Tuning a nanobody against a Flavobacteriales DUF4168 protein

The target, a DUF4168 domain-containing protein from Flavobacteriales (possibly just one domain of it): MKKLFLTLTLALASTALFAQIPSMNSMGIDPGKQTDMLMEQLASKIDMSDEQVAKMTDIHNEFFKAADKIVESGTMEQMNKLMGEKDSKVQSLLSKEDFIKYKEVTKQSTGALLDKMRKKSKE

The starting binder, a 119-residue nanobody (VHH): QVQLQESGGGLVQSGGSLRLSCAASRNNFALVEMGWYRQAPGNQRELVASIRSNRTTKYVDSVKGRFTISRDIAENTVYLQMNSLNPEDTAVYYCKGTSVFSGRRTSYWGKGTQVTVSS

Co-folded model of the target and the binder:
């Protein structure tokens, strides 16, 4: 009975087609689109002023553009430096509490960029 | 442009209930926050309740425990269940929606619906 229930639960989980919807990384290679998606996700958790939205958008447009170049022809050291510079700008713009939320929201995309760099270094 | 259409206002006796609805006309942009504001004659418009797309809510103290905000994200619709109404809840209730896109935060307002609570 419990094994049948677990099987039914897995079948119901497989009907959640949204688990197979492309992730933010797989949908957008365009820096501007990646920024728009991130900003929408952030705005669902952080109450940002008009000025904060504009500045955060500029920061991330430049970040994703530079990150794409580093993935293509750069080094892990350059990527780590870029991520640190981006975080420093965001930290100066957000409250302490909102910066914590920002880091939680960006954790998955940060990991994906680092994984791309690791794969390129093994080629 | 997003247009917001409120419904469900009216006249109700003290202690009664009303349910407000607000539907957004467009689905091209996600509304990251939707909410209800109210304005009584001679007063400034004040927040009543808001709900984000992650379903986090906020309420003004005077309505906590009596009002419940909810949303149907797929239908771009927000609801306000108003219970235990009293005459001080009498106001025009406005729906607000907020989008974030291309570096801009844009707010959209409905035209309002009158709620009148008689003693």
């Amino acid at each position: 009975m419990k094994k049948l229930f677990l099987t039914l639960t897995l079948a119901l989980a497989s009907t959640a087609l949204f688990a197979q919807i492309p992730s933010m990384n797989s949908m957008g290679i365009d820096p501007g689109k990646q920024t728009d998606m991130l900003m929408e996700q952030l705005a669902s958790k952080i109450d940002m002023s008009d000025e904060q939205v504009a500045k955060m958008t500029d920061i991330h447009n430049e970040f994703f553009k530079a990150a794409d170049k580093i993935v293509e022809s750069g080094t892990m050291e350059q990527m780590n430096k870029l991520m640190g510079e981006k975080d420093s700008k965001v930290q100066s713009l957000l409250s302490k509490e909102d910066f914590i939320k920002y880091k939680e929201v960006t954790k998955q995309s940060t990991g994906a960029l680092l994984d791309k760099m690791r794969k390129k270094s093994k080629e | 442009q997003v247009q917001l259409q409120e419904s469900g206002g009216g006249l109700v006796q003290s202690g009664g209930s009303l349910r407000l609805s607000c539907a957004a006309s467009r689905n091209n942009f996600a509304l990251v926050e939707m909410g209800w504001y109210r304005q009584a004659p001679g007063n400034q418009r004040e927040l009543v309740a808001s709900i984000r797309s992650n379903r986090t809510t906020k309420y003004v103290d005077s309505v906590k425990g009596r009002f419940t905000i909810s949303r149907d994200i797929a239908e771009n619709t927000v609801y306000l269940q108003m219970n235990s109404l009293n005459p001080e809840d009498t106001a025009v209730y406005y729906c607000k929606g907020t989008s974030v896109f291309s570096g801009r935060r844009t707010s959209y307002w409905g035209k309002g619906t009158q709620v009148t609570v008689s003693s």

Numbering runs sequentially along each chain, so the nanobody positions follow no antibody scheme. The site lies between target D36 and T57. A helical stretch carries D36, M39, E40, A43, S44 and K45, a loop runs from I46 to S49, and another helical stretch carries D50, V53, A54 and T57.

In the starting model, the binder's CDR1 rests V32 against target A43 and puts E33 close to the like-charged target D47. In CDR2, R52 hydrogen bonds to the target backbone at A43, S44 and I46, and N54 does so at S44. In CDR3, V100 sits on target M39 and A43, the backbone of S102 hydrogen bonds to target D36, and R105 forms a salt bridge with target D50 while leaning on target V53.

Every structure and every effect on binding here comes from computation, with no experiment behind it. Mutations are always in the binder, and each design is built on and compared with the current lead, the best design up to that point.

1. With F101->R, the binder is expected to bind more tightly. The original phenylalanine in CDR3 only grazes target D36, whereas arginine forms salt bridges with both D36 and E40. Those acids are one helical turn apart, so they share a face, and a long, positively charged side chain plausibly suits them better than an aromatic ring. This design becomes the current lead.

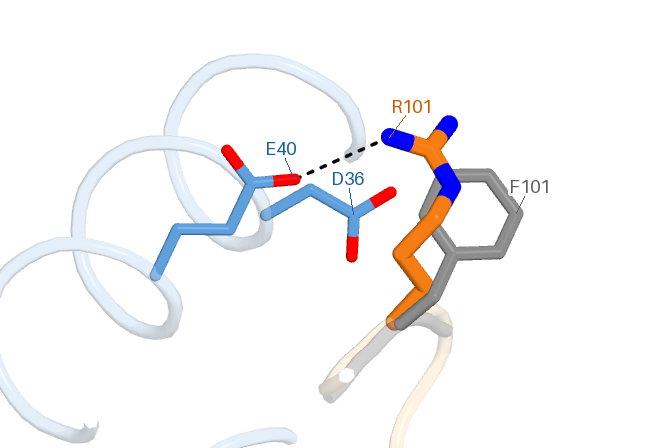
F101->R beside target D36 and E40, with the old side chain in gray, the new one in orange and the target's residues in blue. Only one of the repeated predictions is pictured each time, with dashes for its possible hydrogen bonds; the text follows the consensus of the predictions, so the two can differ.

2. Carrying G103->T, the binder is predicted to attach far less firmly. Glycine at this CDR3 position just brushes target V53, A54 and T57, and with threonine there the complex can no longer be modelled with confidence. Glycine takes up almost no room and allows backbone angles that other residues resist, so either crowding or a distorted loop could be responsible. G103 stays.

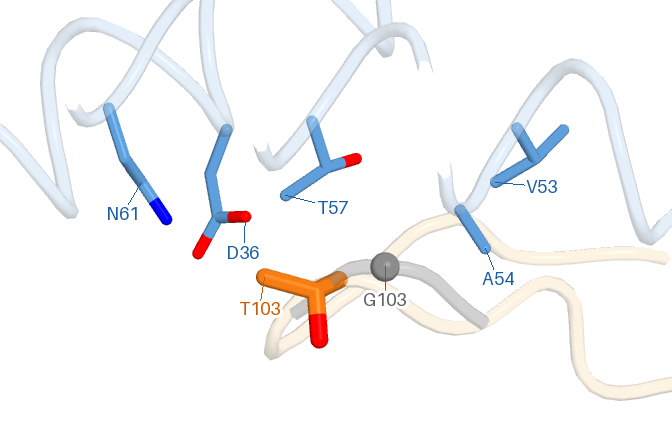
G103->T laid onto the earlier design's pose, near target D36, V53, A54 and T57.

3. Applied to the current lead, A30->K + G103->F strongly disfavors predicted binding. In the lead, the binder's A30 in CDR1 makes only glancing contact with target E40. A lysine near that acid looks reasonable on paper, but the variant has no reliable pose in which to check it. After design 2, the bulky ring at 103 is the natural suspect, although the two mutations can't be separated. Neither is kept.

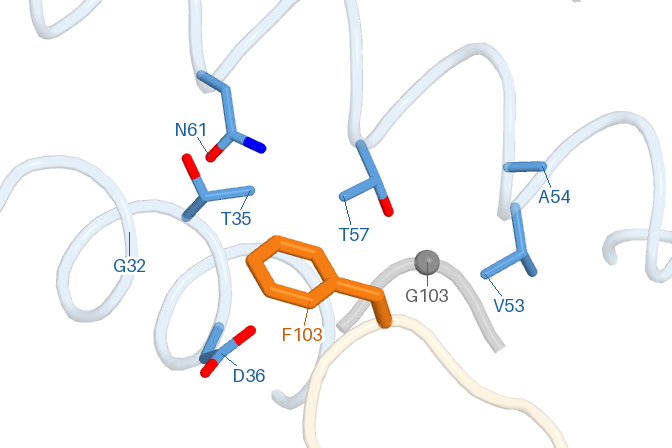
G103->F with the surrounding target residues, including D36, V53, A54 and T57.

4. R52->N + R101->Y + G103->T: modelled binding deteriorates sharply against the current lead. There, the binder's R52 hydrogen bonds to the backbone of target A43, lies against S44 and D47, and pairs with the D47 charge, while R101 pairs with target D36 and E40. The variant removes both positive charges and finds no dependable binding mode. Since G103->T does that much alone, we learn little about the other two mutations, and the lead is unchanged.

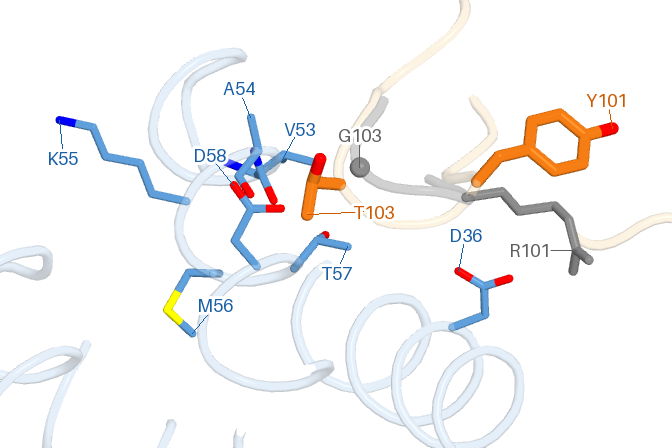
R101->Y and G103->T laid onto the earlier design's pose, near target D36, V53, A54 and T57.

5. In the G103->E variant, predicted recognition of the target is much poorer. The light contact with target V53, A54 and T57 again gives way to an uncertain placement. Glutamate could be unwelcome near an acidic surface, but neutral threonine fares badly too. The simpler inference is that this position needs glycine's small size or backbone freedom, and G103 is retained.

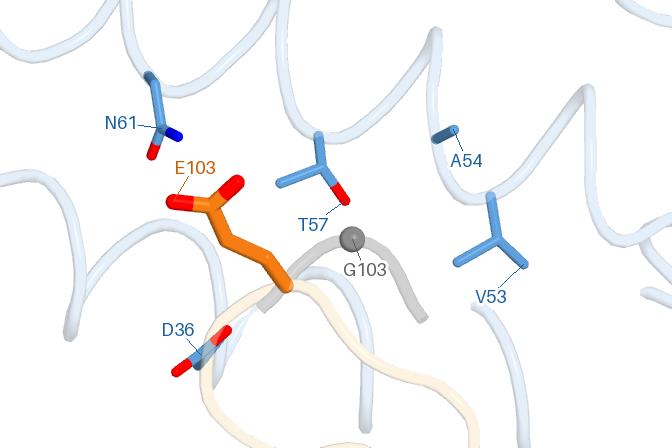
G103->E laid onto the earlier design's pose, with target D36, V53, A54 and T57 nearby.

6. With S102->I + R105->N, the binder is expected to bind far less tightly. In the lead, the backbone of binder S102 hydrogen bonds to target D36, and R105 reaches both the backbone of target M48 and the charge of D50. No convincing complex emerges for the variant. Asparagine is short and neutral, so it can't replace that salt bridge, while branched, greasy isoleucine may sit poorly beside D36. Either could be the cause, and both are dropped.

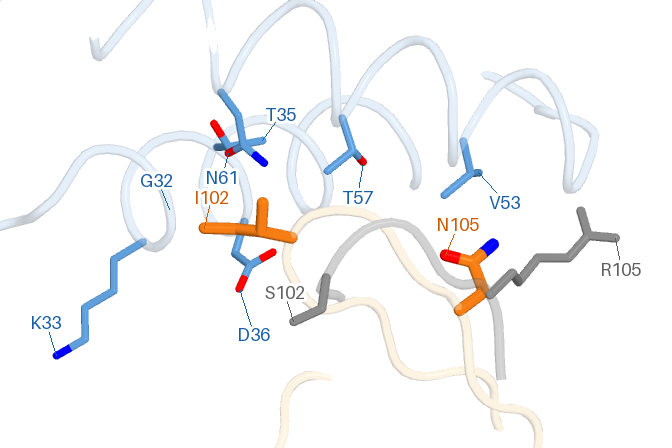
R105->N and S102->I laid onto the earlier design's pose, with target residues including D36, V53 and T57.

7. Carrying S102->N, the binder is predicted to attach with about equal firmness. Asparagine makes the same hydrogen bond to target D36 as serine. That bond comes from the binder's main chain, which probably explains why one small polar side chain can stand in for another. With nothing gained, the lead keeps S102.

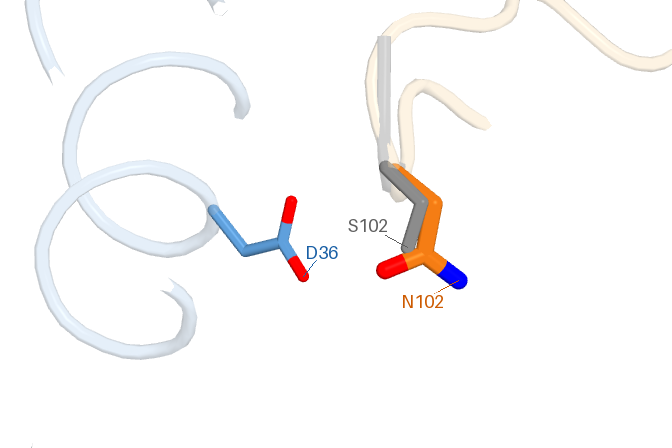
S102->N next to target D36.

8. Applied to the current lead, V100->L + G103->L heavily disfavors modelled binding. The binder's V100 nestles among target M39, A43 and V53, a hydrophobic patch that spans both helical stretches. Leucine preserves the chemistry but changes the shape, and the variant can't be placed reliably. Because it also loses G103, this is no clean test of leucine at 100. The lead stands.

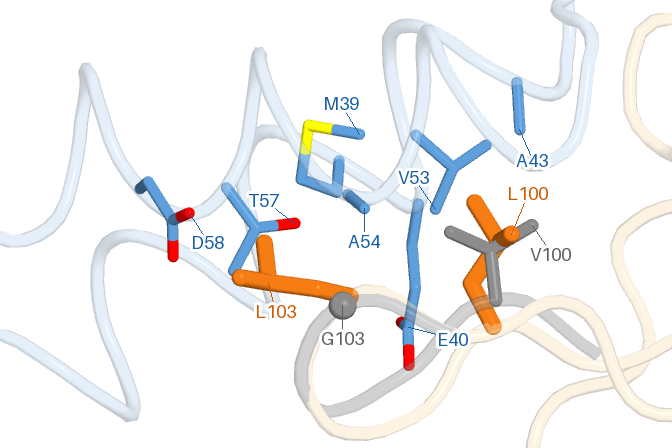
V100->L and G103->L laid onto the earlier design's pose, near target M39, A43, V53 and T57.

9. F29->Y + V32->F + R105->V: predicted binding falls far below that of the current lead. In the lead's CDR1, F29 skims target E40 and V32 presses against E40 and A43, while R105 in CDR3 engages target M48 and D50. The variant's pose is too uncertain to read contacts from. A ring may be too big for the space V32 fills, and valine at 105 offers neither charge nor reach, but no mutation is isolated. All three are discarded.

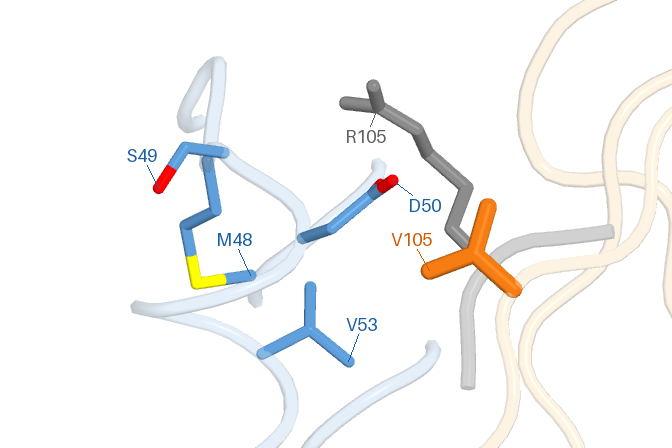
R105->V laid onto the earlier design's pose, beside target M48, S49, D50 and V53.

10. In the F29->Y + S102->T + R104->V variant, recognition of the target is predicted to be poorer. The binder's Y29 loses the faint touch that phenylalanine has with target E40. T102 preserves the backbone hydrogen bond to target D36, and V104 grazes target V53 just as arginine does. These small differences don't really explain the drop, though losing a positive charge near an acidic site might contribute. The lead is unchanged.

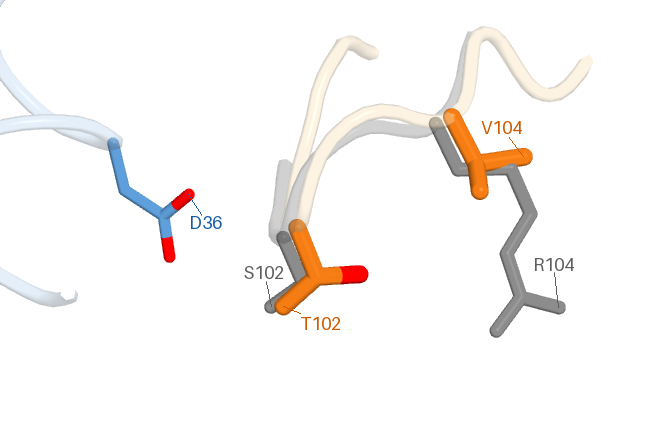
S102->T and R104->V near target D36, with the old binder laid onto the new pose.

11. With S53->A + V100->A + R101->M, the binder is expected to bind much less tightly. The binder's S53 in CDR2 has only marginal contact with target S44, but the other two positions are well engaged in the lead. Alanine at 100 would fill less of the patch at target M39, A43 and V53, and methionine at 101 can't form salt bridges with target D36 and E40. This is inference, as the variant yields no trustworthy pose. Nothing carries forward.

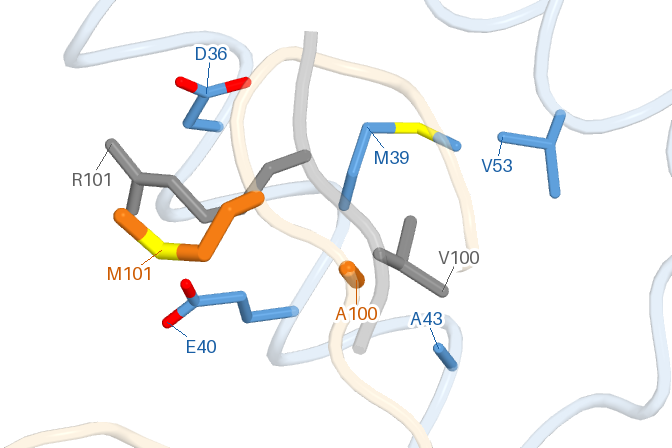
V100->A and R101->M laid onto the earlier design's pose, facing target D36, M39, E40, A43 and V53.

12. Carrying V100->E + R101->M, the binder is predicted to attach much less firmly. Again the model can't settle on a complex. Glutamate would put a charge on the hydrophobic patch that valine covers, close to target E40, just as the arginine pairing with D36 and E40 is removed. R101->M is shared with design 11, so the blame can't be pinned on position 100. Both V100 and R101 stay.

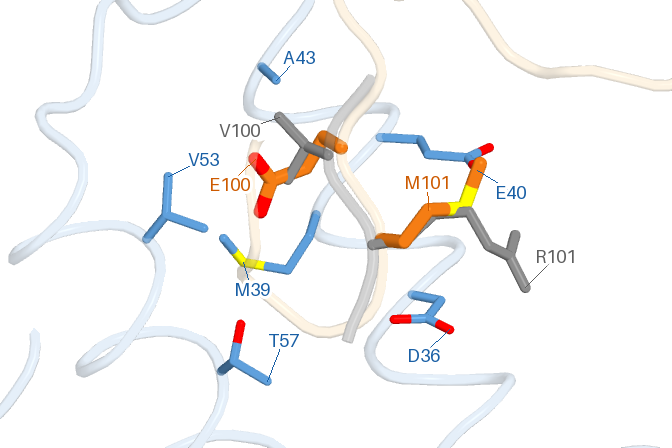
V100->E and R101->M laid onto the earlier design's pose, against target D36, M39, E40, A43 and V53.

13. Applied to the current lead, R105->K favors predicted binding. Lysine keeps the hydrogen bond to the backbone of target M48 and lies against target D50 and V53, though arginine's salt bridge with D50 is not seen in this model. The slimmer side chain may simply fit better here. Unlike the asparagine and valine tried in designs 6 and 9, it also remains long and positive. This becomes the current lead.

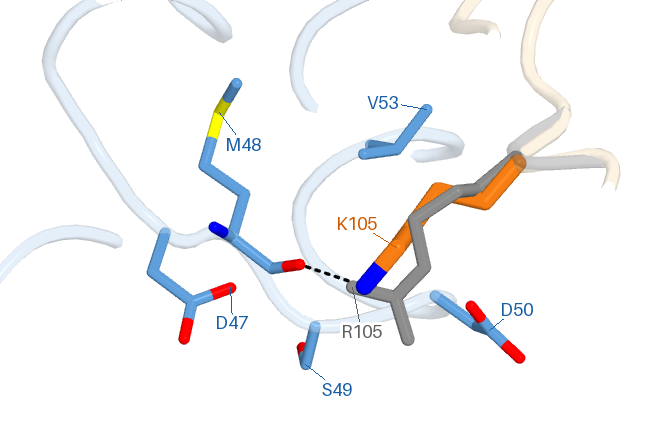
R105->K alongside target D47, M48, S49, D50 and V53.

14. S53->G + N54->D + S102->Q: modelled binding improves greatly over the current lead. The binder's N54 hydrogen bonds to the backbone of target S44 and rests on that residue. D54 instead makes a backbone-to-backbone bond with S44 and lies against target K45, whose positive charge should suit an aspartate. G53 touches S44 as lightly as serine does, and Q102 keeps the main-chain bond to target D36. Elsewhere, the binder's A30 now settles against target E40. A more flexible CDR2 seating closer to the target is a plausible reading, but no single mutation can take the credit. All three enter the lead.

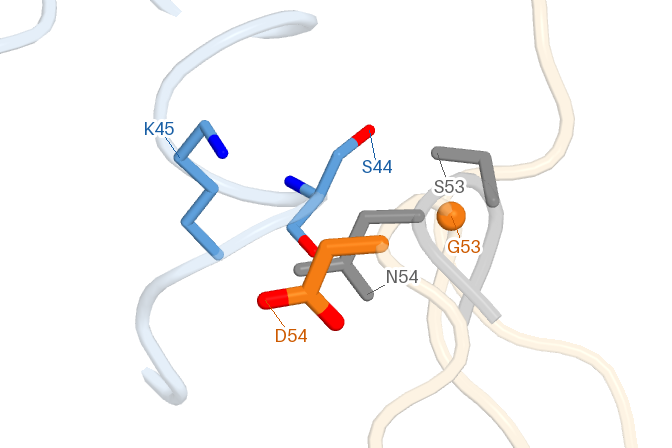
N54->D and S53->G beside target S44 and K45.

15. In the E33->K + R52->L variant, predicted recognition of the target is better. The binder's E33 has no steady contact in the lead, whereas K33 lies along target D47 and forms a salt bridge with it, putting an opposite charge where the starting design had a like one. At binder position 52, arginine rests on target S44 and K45, while leucine rests on K45 and I46. That likely gives I46 a hydrophobic partner and removes a positive charge from beside K45. In addition, the binder's G53 gains a backbone-to-backbone bond with target S44, and K105 gains a salt bridge with target D50. The pair shares the credit and goes into the lead.

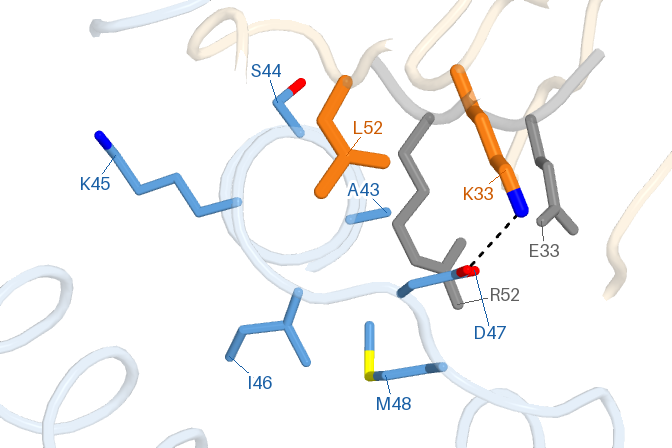
R52->L and E33->K along the target stretch from A43 to M48, including K45, I46 and D47.

16. With A30->Q + L52->G + V100->I, the binder is expected to bind far less tightly. The binder's A30 sits against target E40 and hydrogen bonds to it through its backbone, but Q30 hardly reaches it. G52 gives up leucine's contact with target K45 and I46 and only brushes S44. I100 holds on to target A43 and V53 but loses M39. The binder's G53 and D54 also lose their backbone bonds to S44, and K33 no longer lies against target D47. A new salt bridge from D54 to target K45 evidently doesn't compensate. The interface seems to loosen across all three loops, and the lead is kept.

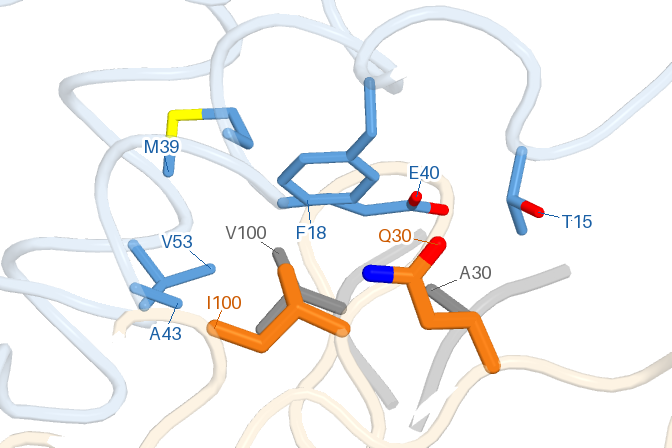
V100->I and A30->Q with target residues including M39, E40, A43 and V53.

17. Carrying D54->T, the binder is predicted to attach far less firmly. Aspartate sits at target S44 and K45, but the variant adopts a different pose, in which the backbone of binder T54 hydrogen bonds to target D36. Asparagine and aspartate both support the contact with S44 and have similar shapes, so threonine's branching next to the backbone may matter more than the lost charge. D54 stays.

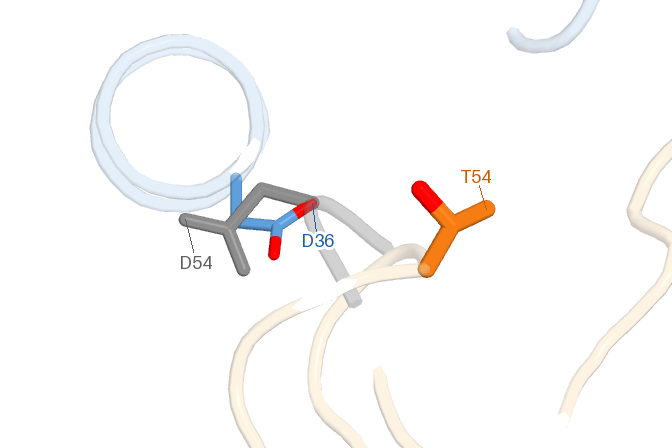
D54->T near target D36, with the old binder laid onto the new pose.

18. Applied to the current lead, K33->R strongly disfavors predicted binding. Arginine still forms the salt bridge with target D47, but it doesn't lie against that residue as lysine does. Its broad, flat tip may fit less well, although that modest contact change hardly accounts for so large a drop. K33 is retained.

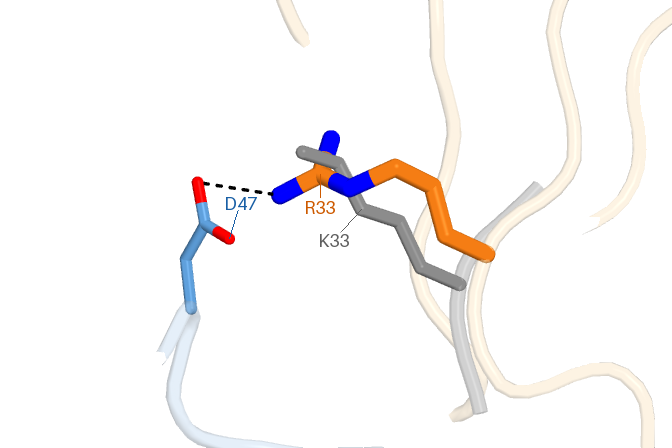
K33->R next to target D47.

The best design overall is design 15, which combines E33->K + R52->L + S53->G + N54->D + F101->R + S102->Q + R105->K. It is predicted to bind far better than the starting nanobody, and its interface is modelled with confidence.

Its sequence: QVQLQESGGGLVQSGGSLRLSCAASRNNFALVKMGWYRQAPGNQRELVASILGDRTTKYVDSVKGRFTISRDIAENTVYLQMNSLNPEDTAVYYCKGTSVRQGRKTSYWGKGTQVTVSS

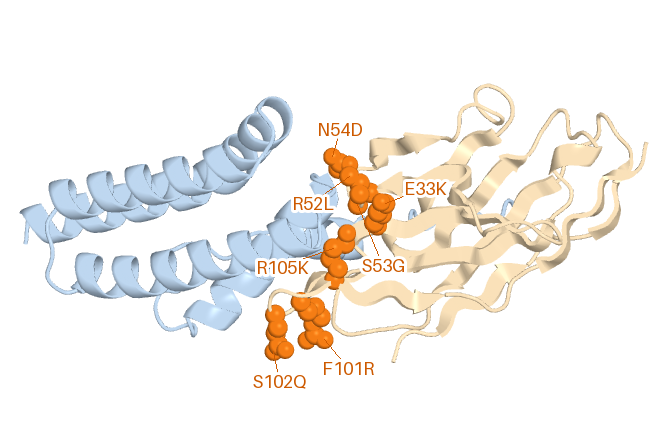
The whole final complex, with the target in pale blue, the binder in pale orange and the side chains that differ from the start as orange spheres.

So what does this target want? The predictions favor positive side chains facing its acids, specifically lysine at binder 33 for target D47 and lysine at binder 105 for target D50 and the M48 backbone. Lysine beats arginine in a direct swap at both positions, so fit appears to matter as well as charge. Arginine at binder 101 is favored over phenylalanine, although its salt bridges with target D36 and E40 are not among the final model's steady contacts.

Between those charges, the models favor compact hydrophobic residues: binder V100 on target M39, A43 and V53, binder A30 and V32 at target E40, with V32 also on A43, and binder L52 on target K45 and I46. Their replacements are only tested in combination, so these preferences are less certain. Main-chain hydrogen bonds complete the interface, from binder G53 and D54 to target S44 and from binder 102 to target D36. Serine, asparagine and glutamine all appear compatible with position 102.

The predictions argue against replacing binder G103, even though it makes little contact, and against threonine at binder 54 or arginine at 33. With less certainty, they also disfavor a short neutral residue at 105, an acid at 33 or 100, and stripping the side chain from position 52.